# Mutating a minibinder against a fungal thioesterase/thiol ester dehydrase-isomerase

The target is thioesterase/thiol ester dehydrase-isomerase from Rhizoclosmatium globosum.

Target sequence: MDANQHINNAKYLSYVETAQVQYLETIRSQQTDDSMASMISIVKKHVVQYKFPVTYPDKVSIGVKTDAKTIKAGQLDLICMIVSHKHKMVVCEVRTLLVAFDLRTNRKANMSPEFLRVLEQWEQCVDSDWRLAVEEKAQL

Starting binder: MKKRKLTKKEKEDIKEAFKIMIEYIEGTELEDFSNMDFIQYAYTDKEGKEHPINLFQKDLKKLQ

Predicted complex (target, then binder):
Amino acid sequence: MDANQHINNAKYLSYVETAQVQYLETIRSQQTDDSMASMISIVKKHVVQYKFPVTYPDKVSIGVKTDAKTIKAGQLDLICMIVSHKHKMVVCEVRTLLVAFDLRTNRKANMSPEFLRVLEQWEQCVDSDWRLAVEEKAQL
Amino acid sequence: MKKRKLTKKEKEDIKEAFKIMIEYIEGTELEDFSNMDFIQYAYTDKEGKEHPINLFQKDLKKLQ
């Protein structure tokens, strides 16, 4: 990476991977059934859209969510966005295809019903006043 | 993973990021970014140092 000019494109993926791992591990930590310990998600594909170069100095924030419309028995898409605070915009968007995999059998698997239920509950935990609270603070 | 206490500036930056992401999604086919389950606040300074922050939407409500 050229530290004097722009963040390397590979660095964007590094940020995204870190955020995705934390997201998935937090969802898995909400499960009560340890029998799924051998079931993992494998990244099959990333589709990356680089929107704007980030230059030093800057601060970035990364958001992760599941695209609920893509949930199937053995796969789903994650949507990630990187925000530059200097430029005040989304600078990178990544769509990631995750596939469930069973390490004991080394084969594709279905996601457990418990994982999907926790994921859907987590994704539906929406504070309807969230946008209003953000807008009120920004006006102050 | 060990969480640390967020500074006032970090909390404000995270809320700004949510606003920007929500506005971005409303202009796209991703119609419902109603839940940002994880924010990692990383930045690069001229020395290349990064400061990751791991938050979920539940934790973000506690910032209010």

All structures and binding effects here are computed predictions, and none has been measured.

## The first strand and its surroundings

The first trial combines binder mutations Asp32Trp, Tyr43Arg and Phe56Thr, and computed binding is about unchanged. Arg43 still lies against target Lys59, but Trp32 loses the backbone hydrogen bond to target Lys65, and Thr56 leaves target Thr26 and Trp122. Backbone pairing with target Val64 also goes, so the contacts don't explain the tolerance. The starting design remains the template.

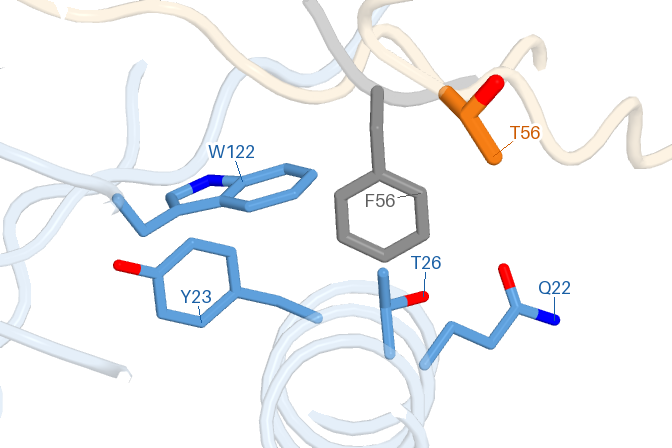
Phe56Thr near target Thr26 and Trp122, with the old side chain gray, the new one orange and target residues blue. Only one of the repeated predictions is pictured each time, with dashes for its possible hydrogen bonds; the discussion ignores those that don't recur across predictions.

Thr44Ile is expected to enhance affinity. This first-strand position keeps its backbone bond to target Asp58 and its contact with target Tyr56, while isoleucine also reaches target Tyr15 and Val60. A larger, nonpolar side chain probably fills this hydrophobic patch better. The mutant becomes the template.

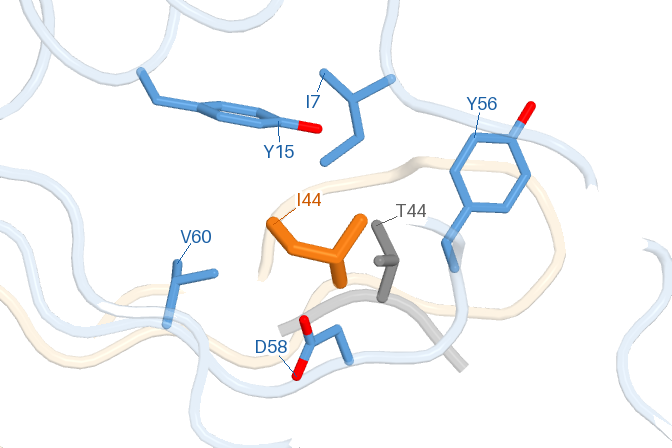
Thr44Ile among target Tyr15, Tyr56, Asp58 and Val60.

Phe33Asn, in the loop before the strand, leaves computed binding about level. The ring rests on target Lys65, Asp67 and Ile79, whereas asparagine finds no lasting partner. That packing seems dispensable, but the template stays.

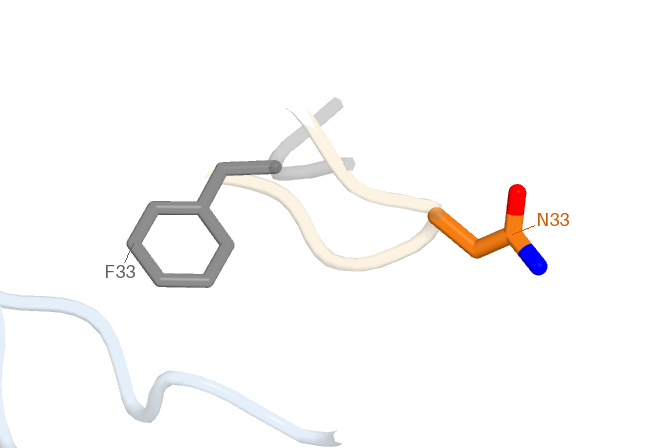
Phe33Asn, with the old binder overlaid on the new pose and no target residue close enough to draw.

With Tyr41Phe, computed binding goes down. The strand's tyrosine touches target Lys59 and His85, while phenylalanine meets target Ser61 in a shifted pose. The hydroxyl may suit those polar neighbors, although it has no hydrogen bond to the target. The mutation is dropped.

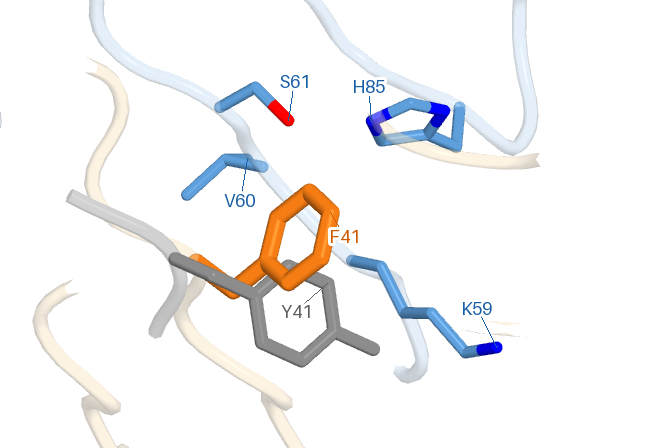
Tyr41Phe near target Lys59, Ser61 and His85.

## The helix and both strands

Met21His, Ile22Val and Ile44Val together are computed to be strongly unfavorable, and are discarded. In the helix, His21 keeps methionine's contacts with target Met81 and Val83 and hydrogen bonds to target Ser61, while Val22 loses target Arg131. On the strand, Val44 only grazes target Tyr15, Asp58 and Val60. Thinner packing and a polar ring on a greasy surface could both contribute.

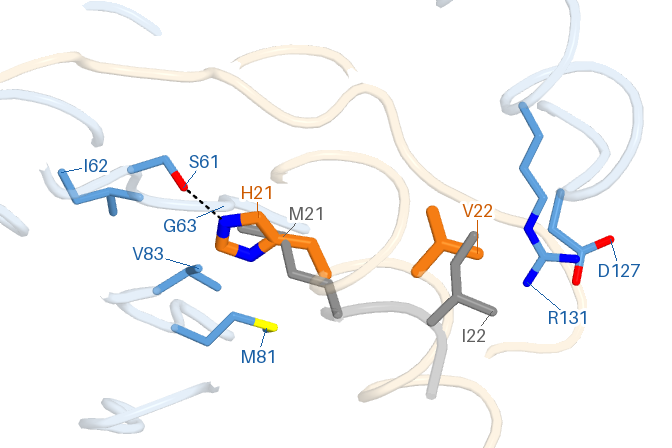
Met21His and Ile22Val with target Ser61, Met81, Val83 and Arg131.

Computed binding goes up with Phe38Tyr, Lys46Glu and Glu50Leu. Tyr38 retains target Gln22, Tyr23 and Val64 but loses Ala19, and loop residue Glu46 settles against target Pro57, which lysine only brushes. On the second strand, Leu50 adds target Thr18 and Ile62 to the existing Tyr15 contact. Removing a charge from that largely nonpolar surface plausibly helps, though no mutation is isolated. All three enter the template.

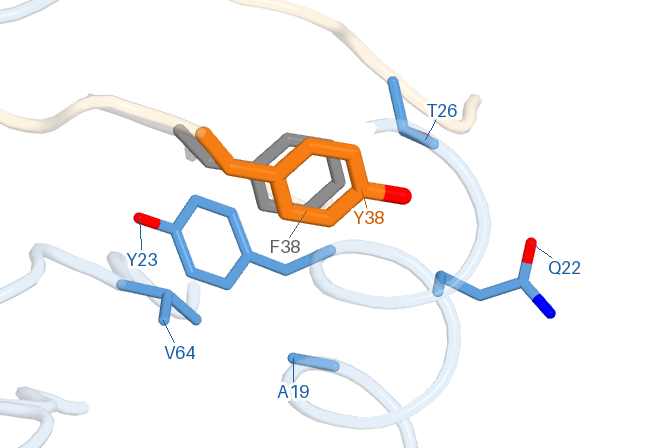
Phe38Tyr beside target Ala19, Gln22, Tyr23 and Val64.

The next trial, Asp37Thr with Ile44Thr and Lys58Val, is expected to reduce affinity. Thr37 touches target Trp122 and Glu123 but lacks aspartate's hydrogen bonds to target Tyr23, Val64 and Thr66. Thr44 gives up the target's Tyr15/Val60 patch, and Val58 trades a hydrogen bond to the backbone of target Trp122 for contact with target Val134. Any of these losses could matter, and the template stands.

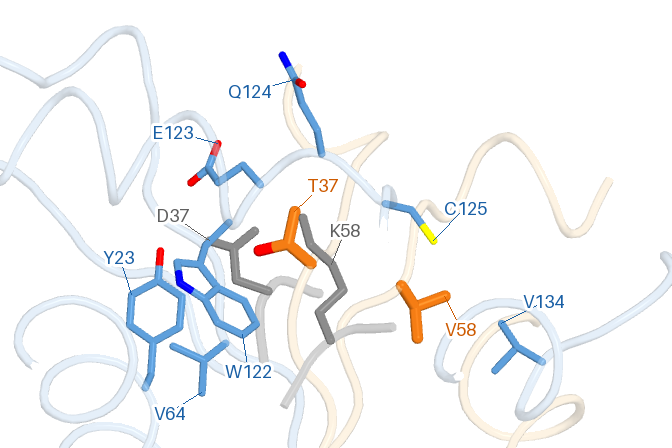
Asp37Thr and Lys58Val with target Tyr23, Val64, Trp122 and Val134.

Phe18Leu, Glu29Gly and Glu31Lys are computed to be favorable and form the new template. Helix residue Leu18 touches target Trp130 as phenylalanine does, loop position 29 stays free of the target, and Lys31 just skims target Lys69. The clearer change is on the second strand, where binder Leu55 and Gln57 now pair with the backbones of target Ala133 and Arg131. That pairing may explain the gain, but no single mutation can be credited.

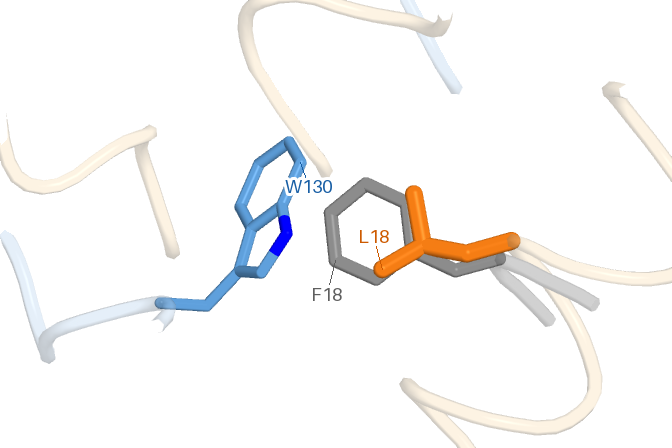
Phe18Leu next to target Trp130.

Computed binding goes down sharply with Ala17Lys, Leu50His and Leu55Lys, which are not kept. In the template, Ala17 sits against target Val83, Leu50 covers target Tyr15 and Ile62, and Leu55 pairs with target Ala133. The mutant cannot be placed reliably, so its contacts are unknown. Polar or charged replacements may fit these sites poorly.

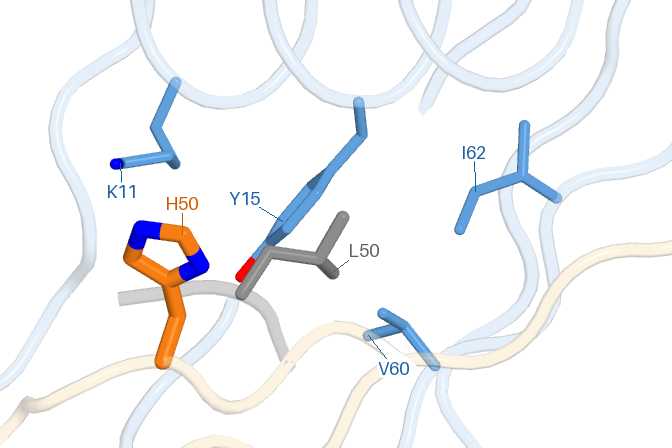
Leu50His near target Tyr15, Val60 and Ile62.

Lys2Ala, Ile20Ala and Met21Arg are expected to reduce affinity greatly. Position 2 stays clear of the target, but the pose moves: Ala20 exchanges target Val83, Lys88 and Met89 for His85, and Arg21 loses all of methionine's packing, including target Met81 and Val83. The helix likely needs hydrophobic bulk here, so the template is retained.

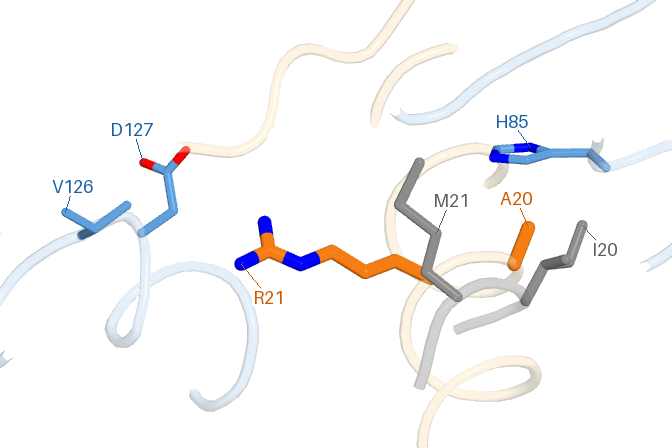
Met21Arg and Ile20Ala with target His85, Val126 and Asp127, the old binder overlaid on the new pose.

## Loops, termini and strand edges

Lys31Tyr, Gln40Leu and Leu63Met are computed to be roughly neutral. Tyr31 gains target Ile79 and a hydrogen bond to target Glu93. Leu40 extends from target Ala19 to Thr18 and Ile62, while Met63 keeps target Gln121 but loses Cys125. Gains and losses may cancel, and the template is unchanged.

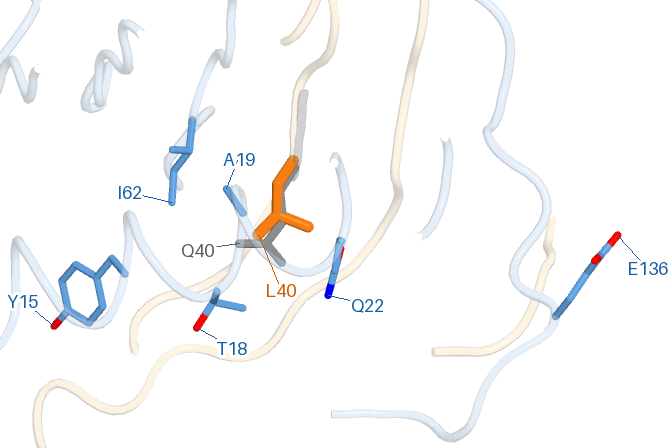
Gln40Leu among target Thr18, Ala19 and Ile62.

Leu50Phe, Lys58Arg and Leu60Ile are computed to be unfavorable and are set aside. Phe50 still covers target Tyr15 and Ile62, and Ile60 still meets target Gln121 and Trp122. Arg58 preserves lysine's hydrogen bonds to the target backbone but loses packing against target Cys125. Such similar contacts leave the decline largely unexplained.

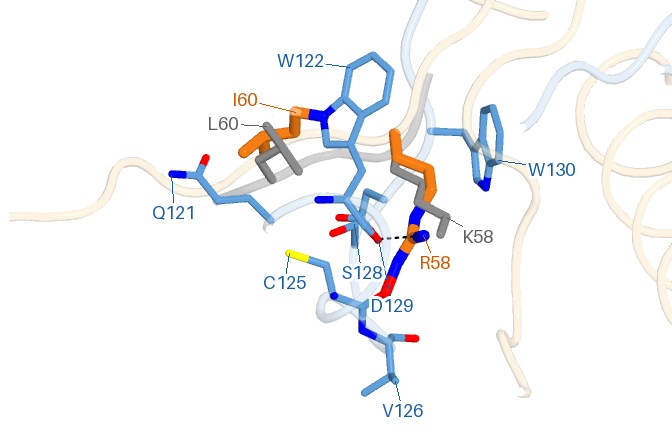
Lys58Arg and Leu60Ile near target Gln121, Trp122, Cys125 and Trp130.

Computed binding holds about steady with Lys2Met, Leu6Met and Glu16Met, so the template does too. Positions 2 and 6 have no stable target contact before or after. In the helix, Met16 still touches target Lys88 without glutamate's salt bridge, suggesting that this charge pair contributes little.

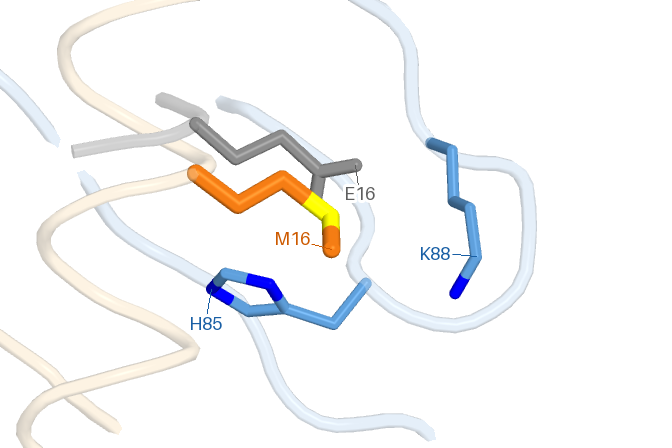
Glu16Met beside target His85 and Lys88.

Asp37Asn, Ala42Phe and Leu55Lys are expected to reduce affinity substantially and are rejected. As the pose shifts, Asn37 loses the hydrogen bonds to target Tyr23, Val64 and Thr66, bonding to the backbone of target Trp122 instead. Phe42 adds packing on target Thr18, Val60 and Ile62, but Lys55 no longer pairs with target Ala133. Disturbing both strands may outweigh the added packing.

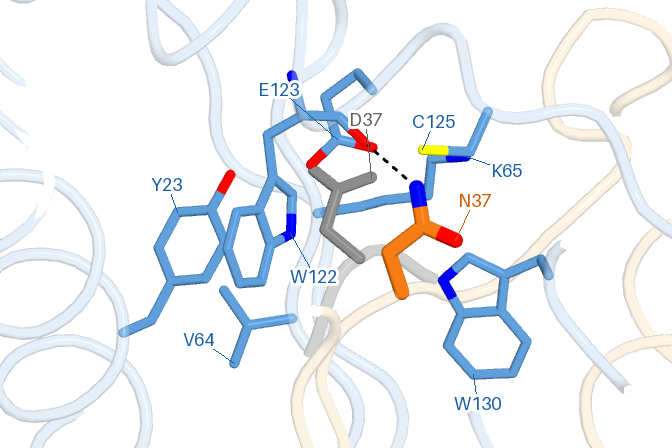
Asp37Asn near target Tyr23, Val64, Trp122 and Trp130.

On its own, Asp37Ile makes computed binding go down and is left out. The hydrogen bonds to target Tyr23, Val64 and Thr66 vanish, and isoleucine touches only target Gly63 in an altered pose. Despite the like charge of target Glu123 nearby, aspartate appears to anchor the strand, consistent with the threonine and asparagine trials.

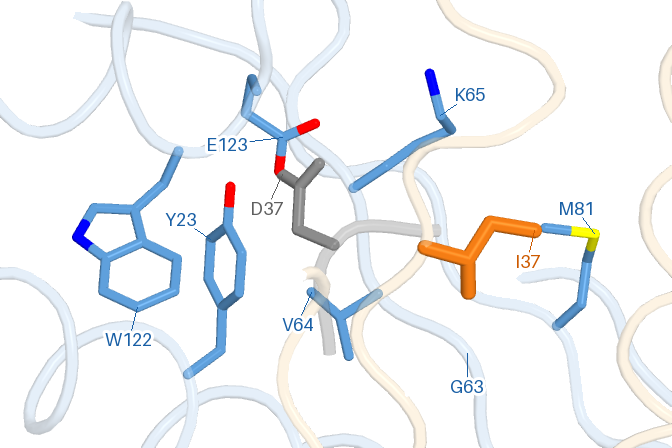
Asp37Ile with target Tyr23, Gly63, Val64 and Glu123.

## The helix face and nearby positions

Met21His, Tyr24Ile and Asn54Val are computed to be unfavorable and do not enter the template. His21 hydrogen bonds to target Ser61 but loses target Gly63 and Met81. Ile24 shifts to target Val83, Lys88 and Met89, forfeiting tyrosine's hydrogen bonds to target Lys51 and Glu93. Val54 adds target Val134 alongside Leu132. The helix losses are the likelier cause, though neither is isolated.

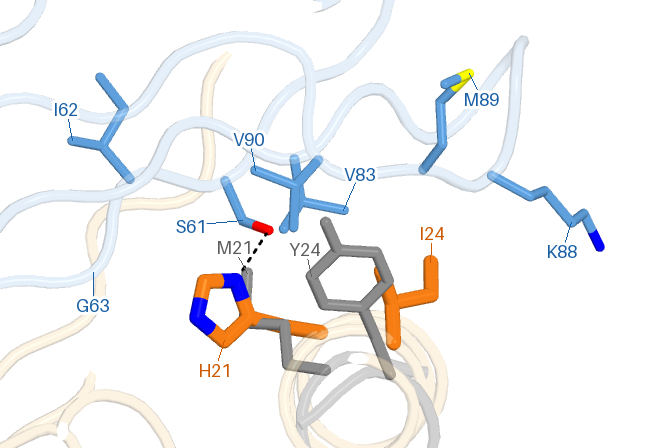
Met21His and Tyr24Ile near target Ser61, Val83, Lys88 and Met89, the old binder overlaid on the new pose.

Lys3Met, Glu47Lys and Gln57Arg are expected to leave affinity much the same. Position 3 remains free, and either residue at 47 only grazes target Lys11 and Tyr56. Arg57 keeps target Trp122 and gains Thr26, perhaps offsetting its lost backbone pairing with target Arg131. The template carries on.

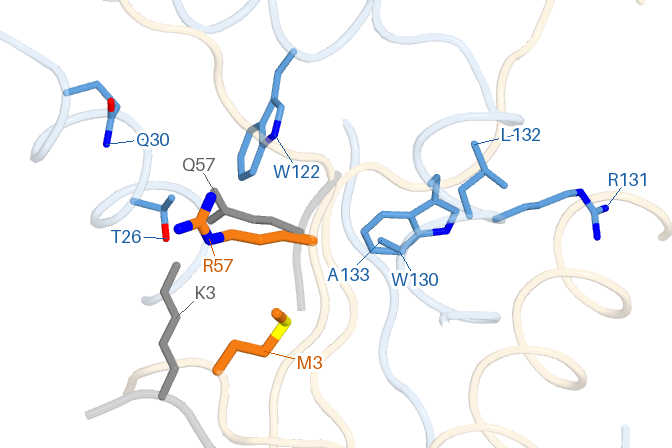
Gln57Arg and Lys3Met, with target Thr26, Trp122, Arg131 and Ala133.

With Thr28Lys at the helix end, computed binding goes down. Threonine has no steady target partner, whereas lysine forms a salt bridge with target Glu93 but also approaches target Lys51. Binder Leu55 and Asp59 lose their backbone pairing with the target as well. Repulsion and those losses may outweigh the bridge, and the mutation is not adopted.

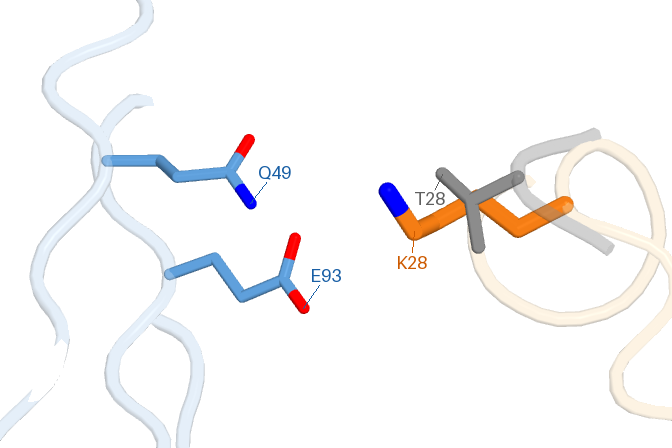
Thr28Lys near target Gln49 and Glu93.

## What the target wants from a binder

The best design carries Phe18Leu, Glu29Gly, Glu31Lys, Phe38Tyr, Thr44Ile, Lys46Glu and Glu50Leu. It has a confidently modeled interface and is expected to bind far better than the starting design.

Final binder: MKKRKLTKKEKEDIKEALKIMIEYIEGTGLKDFSNMDYIQYAYIDEEGKLHPINLFQKDLKKLQ

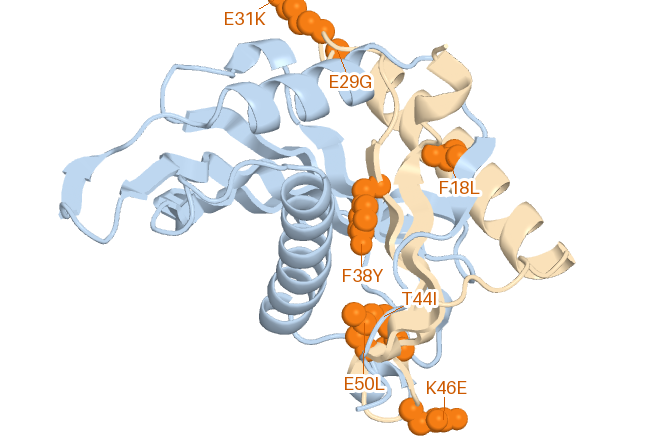
The final complex, with the target pale blue, the binder pale orange and side chains that differ from the start as orange spheres.

The predictions favor a first strand paired with the target backbone from Asp58 to Val64, and a second pairing around target Arg131 and Ala133. Single mutations give the clearest binder preferences: hydrogen-bonding Asp37, tyrosine over phenylalanine at 41, and hydrophobic Ile44 against target Tyr15 and Val60.

Combined mutations more tentatively favor aliphatic Leu50, small Ala17, and nonpolar Ile20 and Met21 over the target's Met81/Val83 surface, with binder Tyr24 hydrogen bonding to target Lys51 and Glu93.

The predictions argue against shrinking or charging the binder's hydrophobic helix face, replacing its Asp37, or placing lysine at position 28 and possibly 55. Its N-terminal residues and Phe33 look more forgiving. An added contact alone is no guarantee of better computed binding, especially when the pose shifts.